Engineer: The target is an adhesin from Methanobrevibacter sp., with this sequence: MTANSYTGFINTNRLYETIASVASFSFTSGKKYVMQVRGSAEIKIANAEFEVRNEKFEYDAGDDTIYIKTDGVGCTLTILEG

The starting antibody Fv, numbered sequentially along each chain, is: VH: QVQLVQSGAEVKKPGESVKVSCKASGYTSSVHPLHWVRQAPGQGLEWMGWIVPQFGVIQYNEKFKGRVTITADKSTSTAYMELSSLRSEDTAVYYCARLGSGDEYWGQGTTVTVSS VL: DIQMTQSPSSLSASVGDRVTITCKASQNIDSYLAWYQQKPGKAPKLLISSASSLQSGVPSRFSGSGSGTDFTLTISSLQPEDFATYFCQQDWTGPWTFGQGTKVEIK

Computed backbone of the complex, before any changes:
Amino acid sequence: MTANSYTGFINTNRLYETIASVASFSFTSGKKYVMQVRGSAEIKIANAEFEVRNEKFEYDAGDDTIYIKTDGVGCTLTILEG
Amino acid sequence: QVQLVQSGAEVKKPGESVKVSCKASGYTSSVHPLHWVRQAPGQGLEWMGWIVPQFGVIQYNEKFKGRVTITADKSTSTAYMELSSLRSEDTAVYYCARLGSGDEYWGQGTTVTVSS
Amino acid sequence: DIQMTQSPSSLSASVGDRVTITCKASQNIDSYLAWYQQKPGKAPKLLISSASSLQSGVPSRFSGSGSGTDFTLTISSLQPEDFATYFCQQDWTGPWTFGQGTKVEIK
Repeated sequence: MTANSYTGFINTNRLYETIASVASFSFTSGKKYVMQVRGSAEIKIANAEFEVRNEKFEYDAGDDTIYIKTDGVGCTLTILEG
Repeated sequence: QVQLVQSGAEVKKPGESVKVSCKASGYTSSVHPLHWVRQAPGQGLEWMGWIVPQFGVIQYNEKFKGRVTITADKSTSTAYMELSSLRSEDTAVYYCARLGSGDEYWGQGTTVTVSS
Repeated sequence: DIQMTQSPSSLSASVGDRVTITCKASQNIDSYLAWYQQKPGKAPKLLISSASSLQSGVPSRFSGSGSGTDFTLTISSLQPEDFATYFCQQDWTGPWTFGQGTKVEIK
């Protein structure tokens, strides 16, 4: 089952978890997504890492797994296909 | 060492588009964010956006209202910034840069002049 | 967007002077503040990251301080090569924004 969007609170408690598992969301390779974080999180794709804080970014999904790590407080993650 | 080499100066008319290239050499890690920053004559710096070239992660400055498109070609280690619907106030030096976390490299800058 | 306001916009100083430049953010950016030096015709050069972390190869006469909204760059003893324009920049959240710059000129 593939969802077009996700919005939810997540807390990985300082560990990297796949976005697929914590959001129960499947990215489709070749599709574009808008990713938004309310709060703070770190994002990792293979060996690329970057921080996001109350901001959004675009993601052209490929074959690599995308991970998210929150602090102990967690964050709200929104994923919109578009 | 890492070098960012940008395309040459451009002269454009209002309404046209410009596409500036930025080729990385030396250490060509495409997993680090590559930023685009511009500086109008006698003015400060203005951030345009960034891309993680390897993975298609992009953030834009909304000020440009969708006029900017940032892309990358991993096979040539080259990133591009295209600015459309040019106006005279878009006259600036455009820089690509690897910024953040203590590591920092800048391209030499590309002068874009928009005049009638 | 987070506005970054520098003071002063320019100053004149002599070799050996202590120079202080301030930068104020329109909201809390913790310590996500960088300082850059730019000379005419050149790209900016990073001096200080994370408000106070001196970059490798940057002389120890440069120092940064502050957190939250109020930040300071200090040059303890100005040298001839330090005459330049200085910018602060926040990397707390997008869009990343720069101060308007402070030009340090020889007296």

All structures and changes in binding here are predictions, not measurements.

What happens with heavy F55L plus heavy G56W?

Analyst: The calculation strongly disfavors that mutant. In CDR-H2, heavy Phe55 rests against target Ile45, Ala46, Ala48 and Asp64, while heavy Gly56 forms a backbone hydrogen bond with target Asp60. The mutant has no reliable pose. Tryptophan may crowd that backbone pairing, or leucine may cover too little surface.

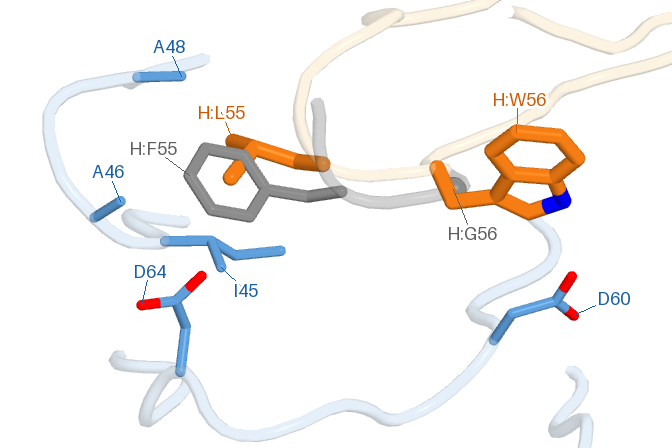
Heavy F55L and G56W near target Ile45, Ala46, Ala48, Asp60 and Asp64, with old side chains gray, new ones orange and target residues blue. Here and below, any dashes link polar atoms that lie close in one sampled model; the discussion ignores those that don't recur across predictions.

Engineer: And heavy V57I?

Analyst: It ranks about level, so the starting design remains the incumbent. Isoleucine keeps valine's contacts with target Phe50 and Phe57 and reaches Tyr59 too. Elsewhere, heavy Glu62 gains a salt bridge to target Lys56, while heavy Val31 loses target Ala48. Either branched hydrophobic residue seems to fit.

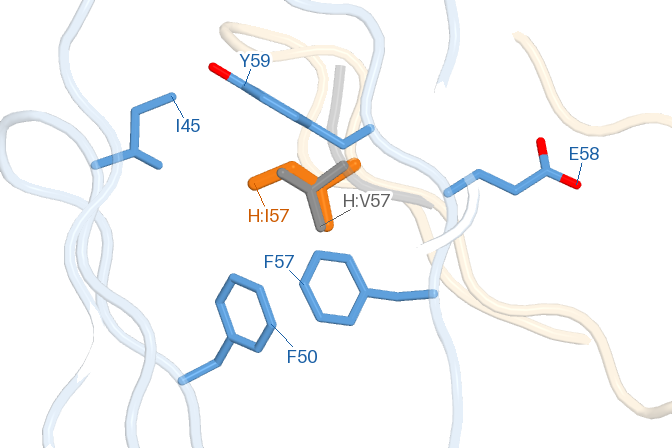
Heavy V57I beside target Phe50, Phe57 and Tyr59.

Engineer: What about heavy V31P with heavy G56P?

Analyst: The pair ranks worse. Heavy Val31, in CDR-H1, normally touches target Asn47 and Ala48, but the mutant's placement is uncertain. Proline restricts the backbone and lacks an amide hydrogen, which could upset the pairing of heavy 56 with target Asp60. Either mutation could be responsible.

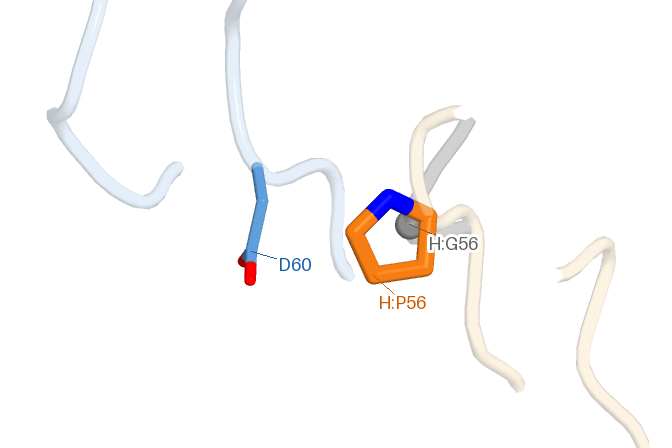
Heavy G56P next to target Asp60.

Engineer: Suppose heavy F55L comes with light Y32I?

Analyst: Predicted binding falls sharply. Light Tyr32, in CDR-L1, hydrogen-bonds to target Glu51 and Arg53, which isoleucine's side chain cannot do. No dependable pose emerges, and the cost cannot be divided between this mutation and the loss of the heavy Phe55 ring.

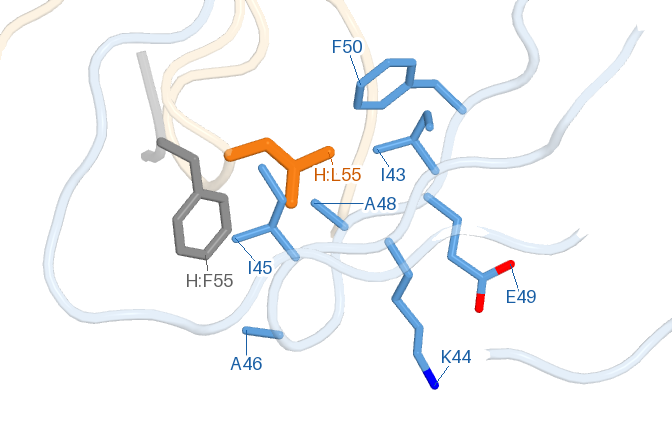
Heavy F55L, laid onto the earlier design's pose, near target Ile45, Ala46, Ala48 and Phe50.

Engineer: How does light W96R fare?

Analyst: It is predicted to boost binding, and becomes the incumbent. The CDR-L3 tryptophan has no stable contact with the target, whereas arginine forms a salt bridge with target Glu55. That apparently outweighs having the like charge of target Arg53 nearby. Arg53 also trades its hydrogen bond with light Tyr32 for one with the light Asp91 backbone.

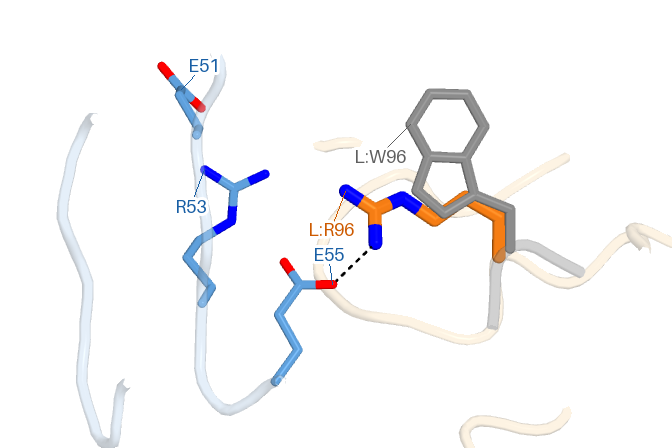
Light W96R among target Glu51, Arg53 and Glu55.

Engineer: What does light G94L do on that background?

Analyst: It ranks far worse. Light Gly94 hydrogen-bonds through its backbone to target Glu55, and with leucine there is no trustworthy pose. A bulky side chain may not fit so close to the glutamate.

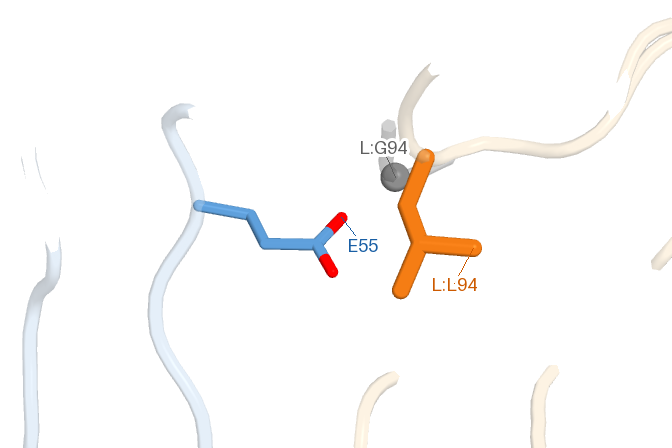
Light G94L beside target Glu55.

Engineer: And next door, light T93Q?

Analyst: The calculation heavily disfavors it. Light Thr93 hydrogen-bonds to the backbone of target Arg53 and Asn54, while glutamine merely leans on Arg53. Threonine's hydroxyl probably sits at a distance that a longer polar side chain overshoots.

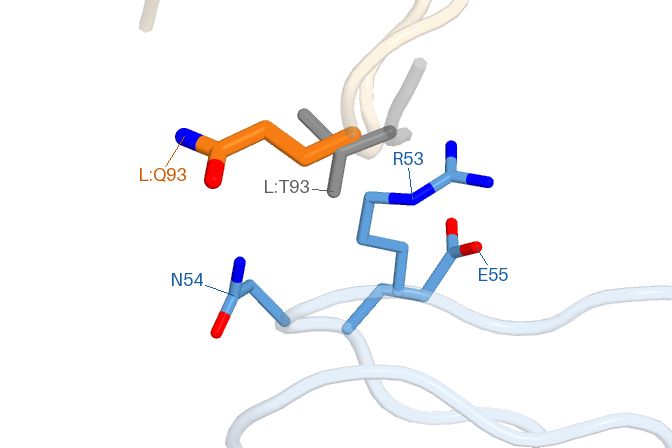
Light T93Q near target Arg53, Asn54 and Glu55.

Engineer: What about light G94S?

Analyst: Predicted binding is essentially unchanged, so glycine stays. Serine preserves the backbone hydrogen bond to target Glu55 and also nestles against that residue. There seems to be room for a small side chain, but no reward.

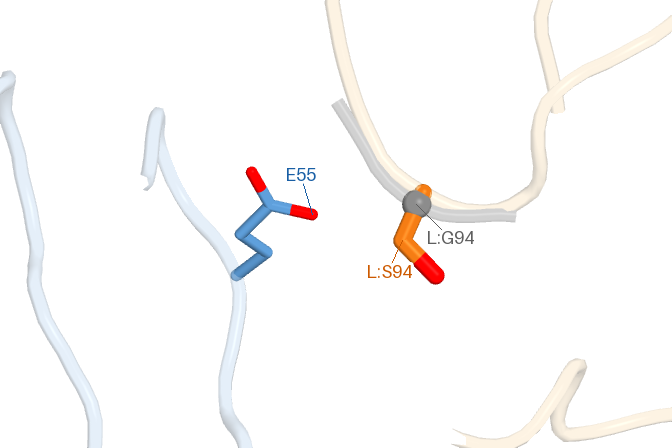
Light G94S next to target Glu55.

Engineer: How about heavy G56T with light R96W?

Analyst: That mutant ranks worse than the incumbent. Heavy Thr56 keeps the backbone bond to target Asp60 and adds some packing there. Restoring light Trp96 removes the salt bridge to target Glu55, although light Tyr32 regains its bond to target Arg53. Undoing the earlier gain could explain the drop, leaving threonine's own effect unclear.

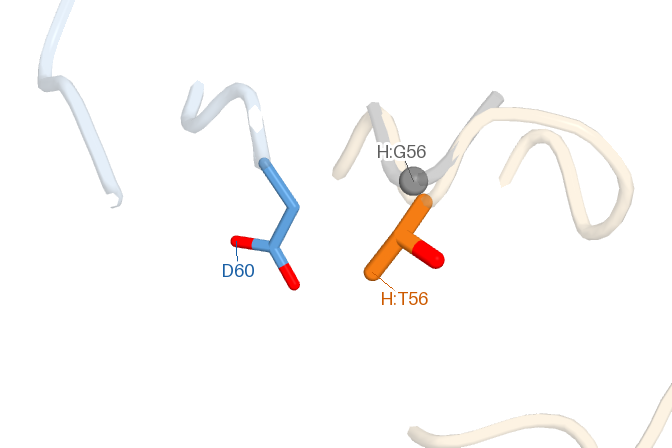
Heavy G56T beside target Asp60.

Engineer: What does heavy V52I do?

Analyst: It ranks far better and takes over as the incumbent. In CDR-H2, valine only grazes target Ala48 and Phe50, whereas isoleucine sits against the Phe50 ring. The extra carbon probably fills a hydrophobic gap. Meanwhile, target Arg53 switches its hydrogen bond from light Asp91 back to light Tyr32.

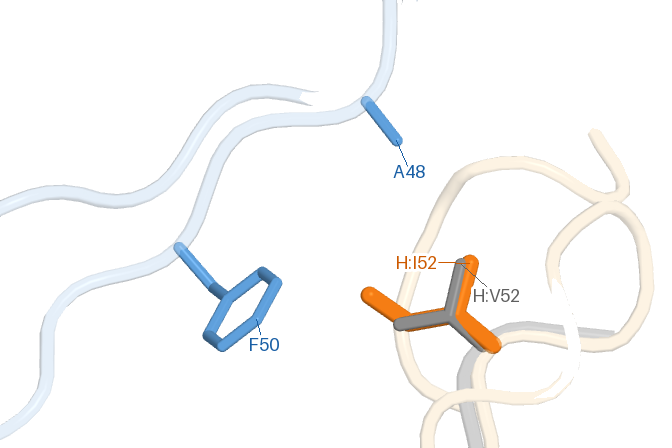
Heavy V52I near target Ala48 and Phe50.

Engineer: And adding heavy F55I with heavy Q59L?

Analyst: The calculation favors the pair, and both carry forward. Heavy Ile55 keeps target Ile45 and Ala48, gives up Ala46 and Asp64, and picks up Phe50. Heavy Leu59 replaces glutamine's hydrogen bonds to target Glu55 and the Lys56 backbone with packing against Glu55 and Phe57. Heavy Gln54 also gains a hydrogen bond to target Asn47. Better coverage of the two target phenylalanines is a plausible reason, but neither mutation can be credited alone.

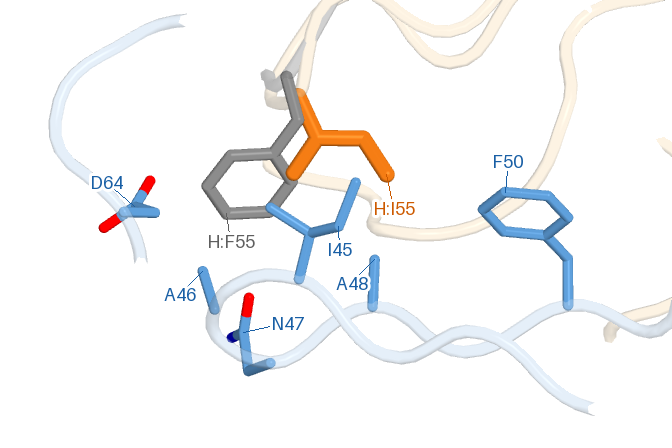
Heavy F55I among target Ile45, Ala46, Ala48, Phe50 and Asp64.

Engineer: What happens with light T93K?

Analyst: It is predicted to diminish binding greatly. Lysine loses threonine's hydrogen bond to the target Arg53 backbone and rests on Asn54 instead. Light Tyr32 also loses its bonds to target Glu51 and Arg53. As with glutamine, a long side chain seems unable to replace the short hydroxyl.

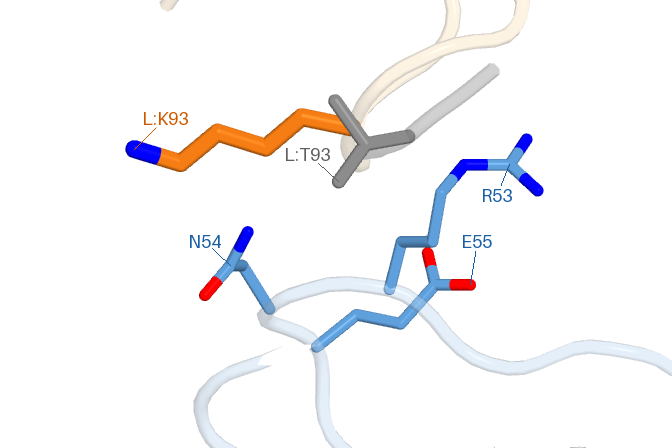
Light T93K near target Arg53, Asn54 and Glu55.

Engineer: And light R96A?

Analyst: This mutant ranks far below the incumbent. Alanine makes no lasting target contact, so the salt bridge to target Glu55 disappears. Heavy Val31 and Gln54 also lose hold of target Asn47, suggesting that the effect spreads across the interface.

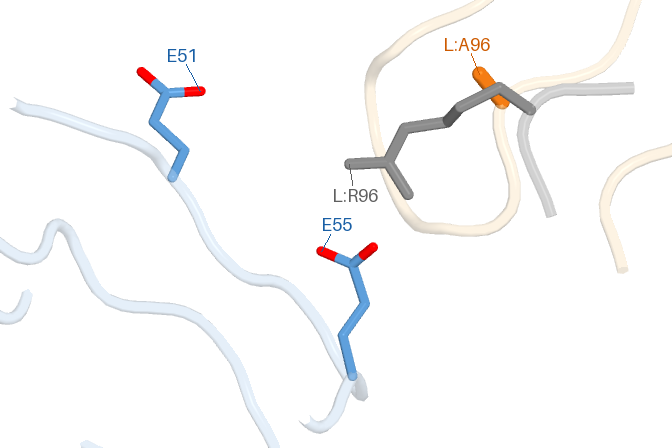
Light R96A with target Glu51 and Glu55.

Engineer: What about heavy V57P together with light G94N?

Analyst: The calculation strongly disfavors them. In the incumbent, heavy Val57 lies against target Phe50 and Phe57, and the light Gly94 backbone binds target Glu55. The mutant yields no convincing pose. Proline might distort the neighboring backbone pairing, or asparagine might be too large for light 94.

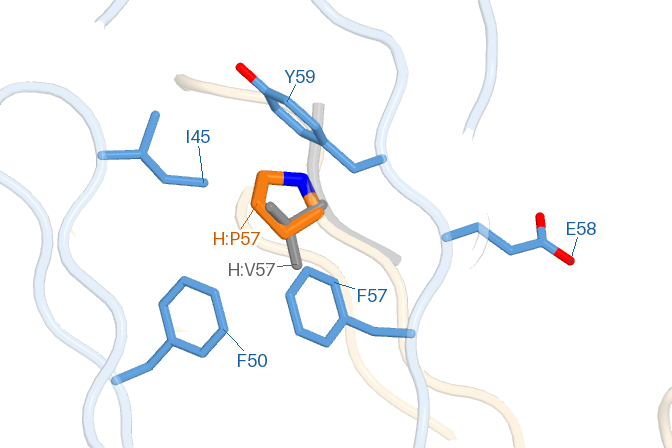
Heavy V57P beside target Phe50, Phe57 and Glu58.

Engineer: How does light R96S compare?

Analyst: It ranks worse. Serine is short and uncharged, and the salt bridge to target Glu55 goes with nothing in its place. The drop is smaller than with alanine, and the target Asn47 contacts survive, but the contacts at light 96 don't explain that difference.

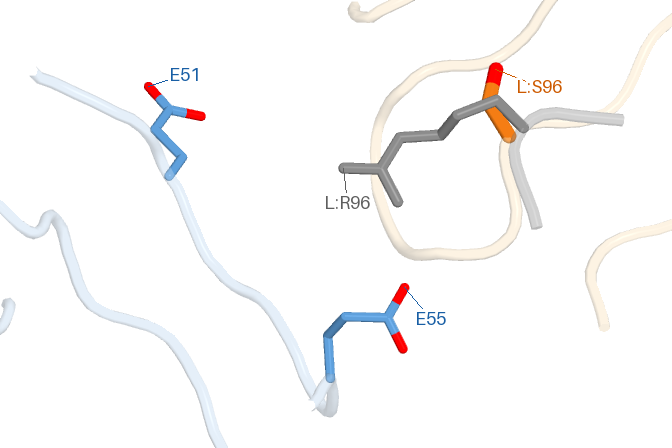
Light R96S with target Glu51 and Glu55.

Engineer: And light Y32M plus light R96V?

Analyst: Predicted binding drops steeply. Neither new residue keeps a consistent target contact. Tyrosine's hydrogen bonds and packing with target Glu51 and Arg53 vanish, as does arginine's bridge to Glu55. Hydrophobic replacements seem ill suited to this charged patch, though their separate costs are unknown.

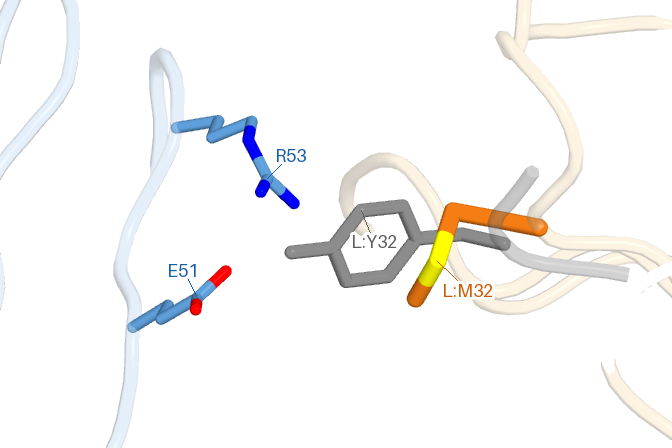
Light Y32M near target Glu51 and Arg53.

Engineer: What about light T93K with light R96N?

Analyst: The combination ranks far worse. Lysine again trades the target Arg53 backbone bond for contact with Asn54, and neutral asparagine fails to engage target Glu55. Light T93K is already costly alone, so asparagine's share is uncertain.

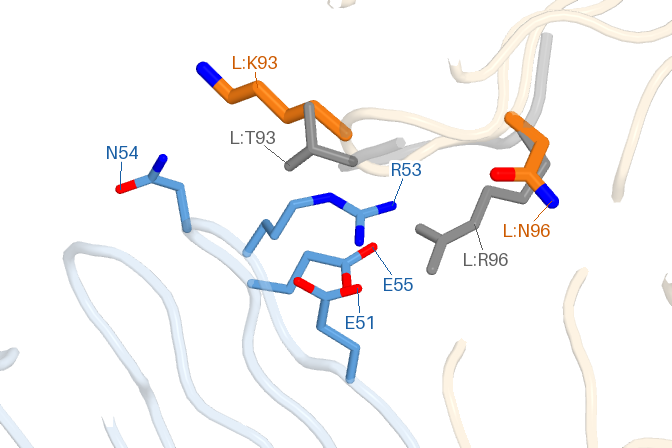
Light T93K and R96N among target Glu51, Arg53, Asn54 and Glu55.

Engineer: Which design comes out best overall?

Analyst: The one carrying heavy V52I, F55I and Q59L with light W96R. It ranks far better than the start, and its predicted interface is confident. Its sequence is: VH: QVQLVQSGAEVKKPGESVKVSCKASGYTSSVHPLHWVRQAPGQGLEWMGWIIPQIGVILYNEKFKGRVTITADKSTSTAYMELSSLRSEDTAVYYCARLGSGDEYWGQGTTVTVSS VL: DIQMTQSPSSLSASVGDRVTITCKASQNIDSYLAWYQQKPGKAPKLLISSASSLQSGVPSRFSGSGSGTDFTLTISSLQPEDFATYFCQQDWTGPRTFGQGTKVEIK

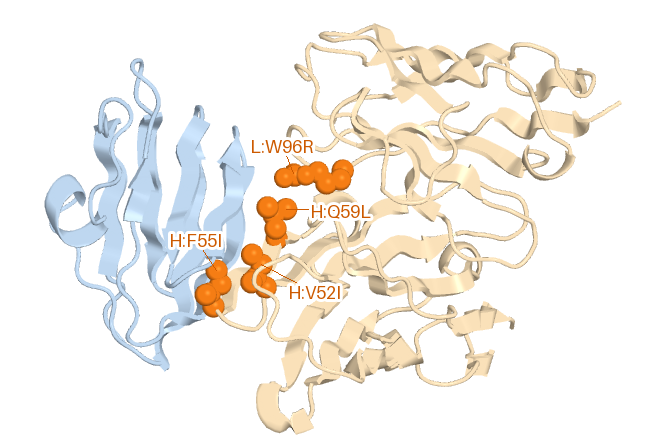
The final complex, with the target pale blue, the binder pale orange and side chains that differ from the start as orange spheres.

Engineer: So what does this target want from a binder?

Analyst: The predictions favor hydrophobic cover over target Ile45, Ala48, Phe50 and Phe57. Heavy Ile52 is the clearest gain, alongside Trp50, valine or isoleucine at 57, and Ile55 and Leu59 as a pair. Heavy Gly56 and Ile58 pair their backbones with target Asp60 and Glu58 along a strand.

At target Glu51, Arg53 and Glu55, the predictions favor precise polar partners: light Arg96 for the salt bridge, light Thr93 for its short hydroxyl, and glycine or serine at light 94. Light Tyr32 and the Trp92 backbone complete that network.

They disfavor uncharged residues at light 96, long side chains at light 93 and leucine at light 94. Prolines in the heavy loops, heavy Trp56, heavy Leu55 and replacements for light Tyr32 also look risky, though that evidence comes only from double mutants.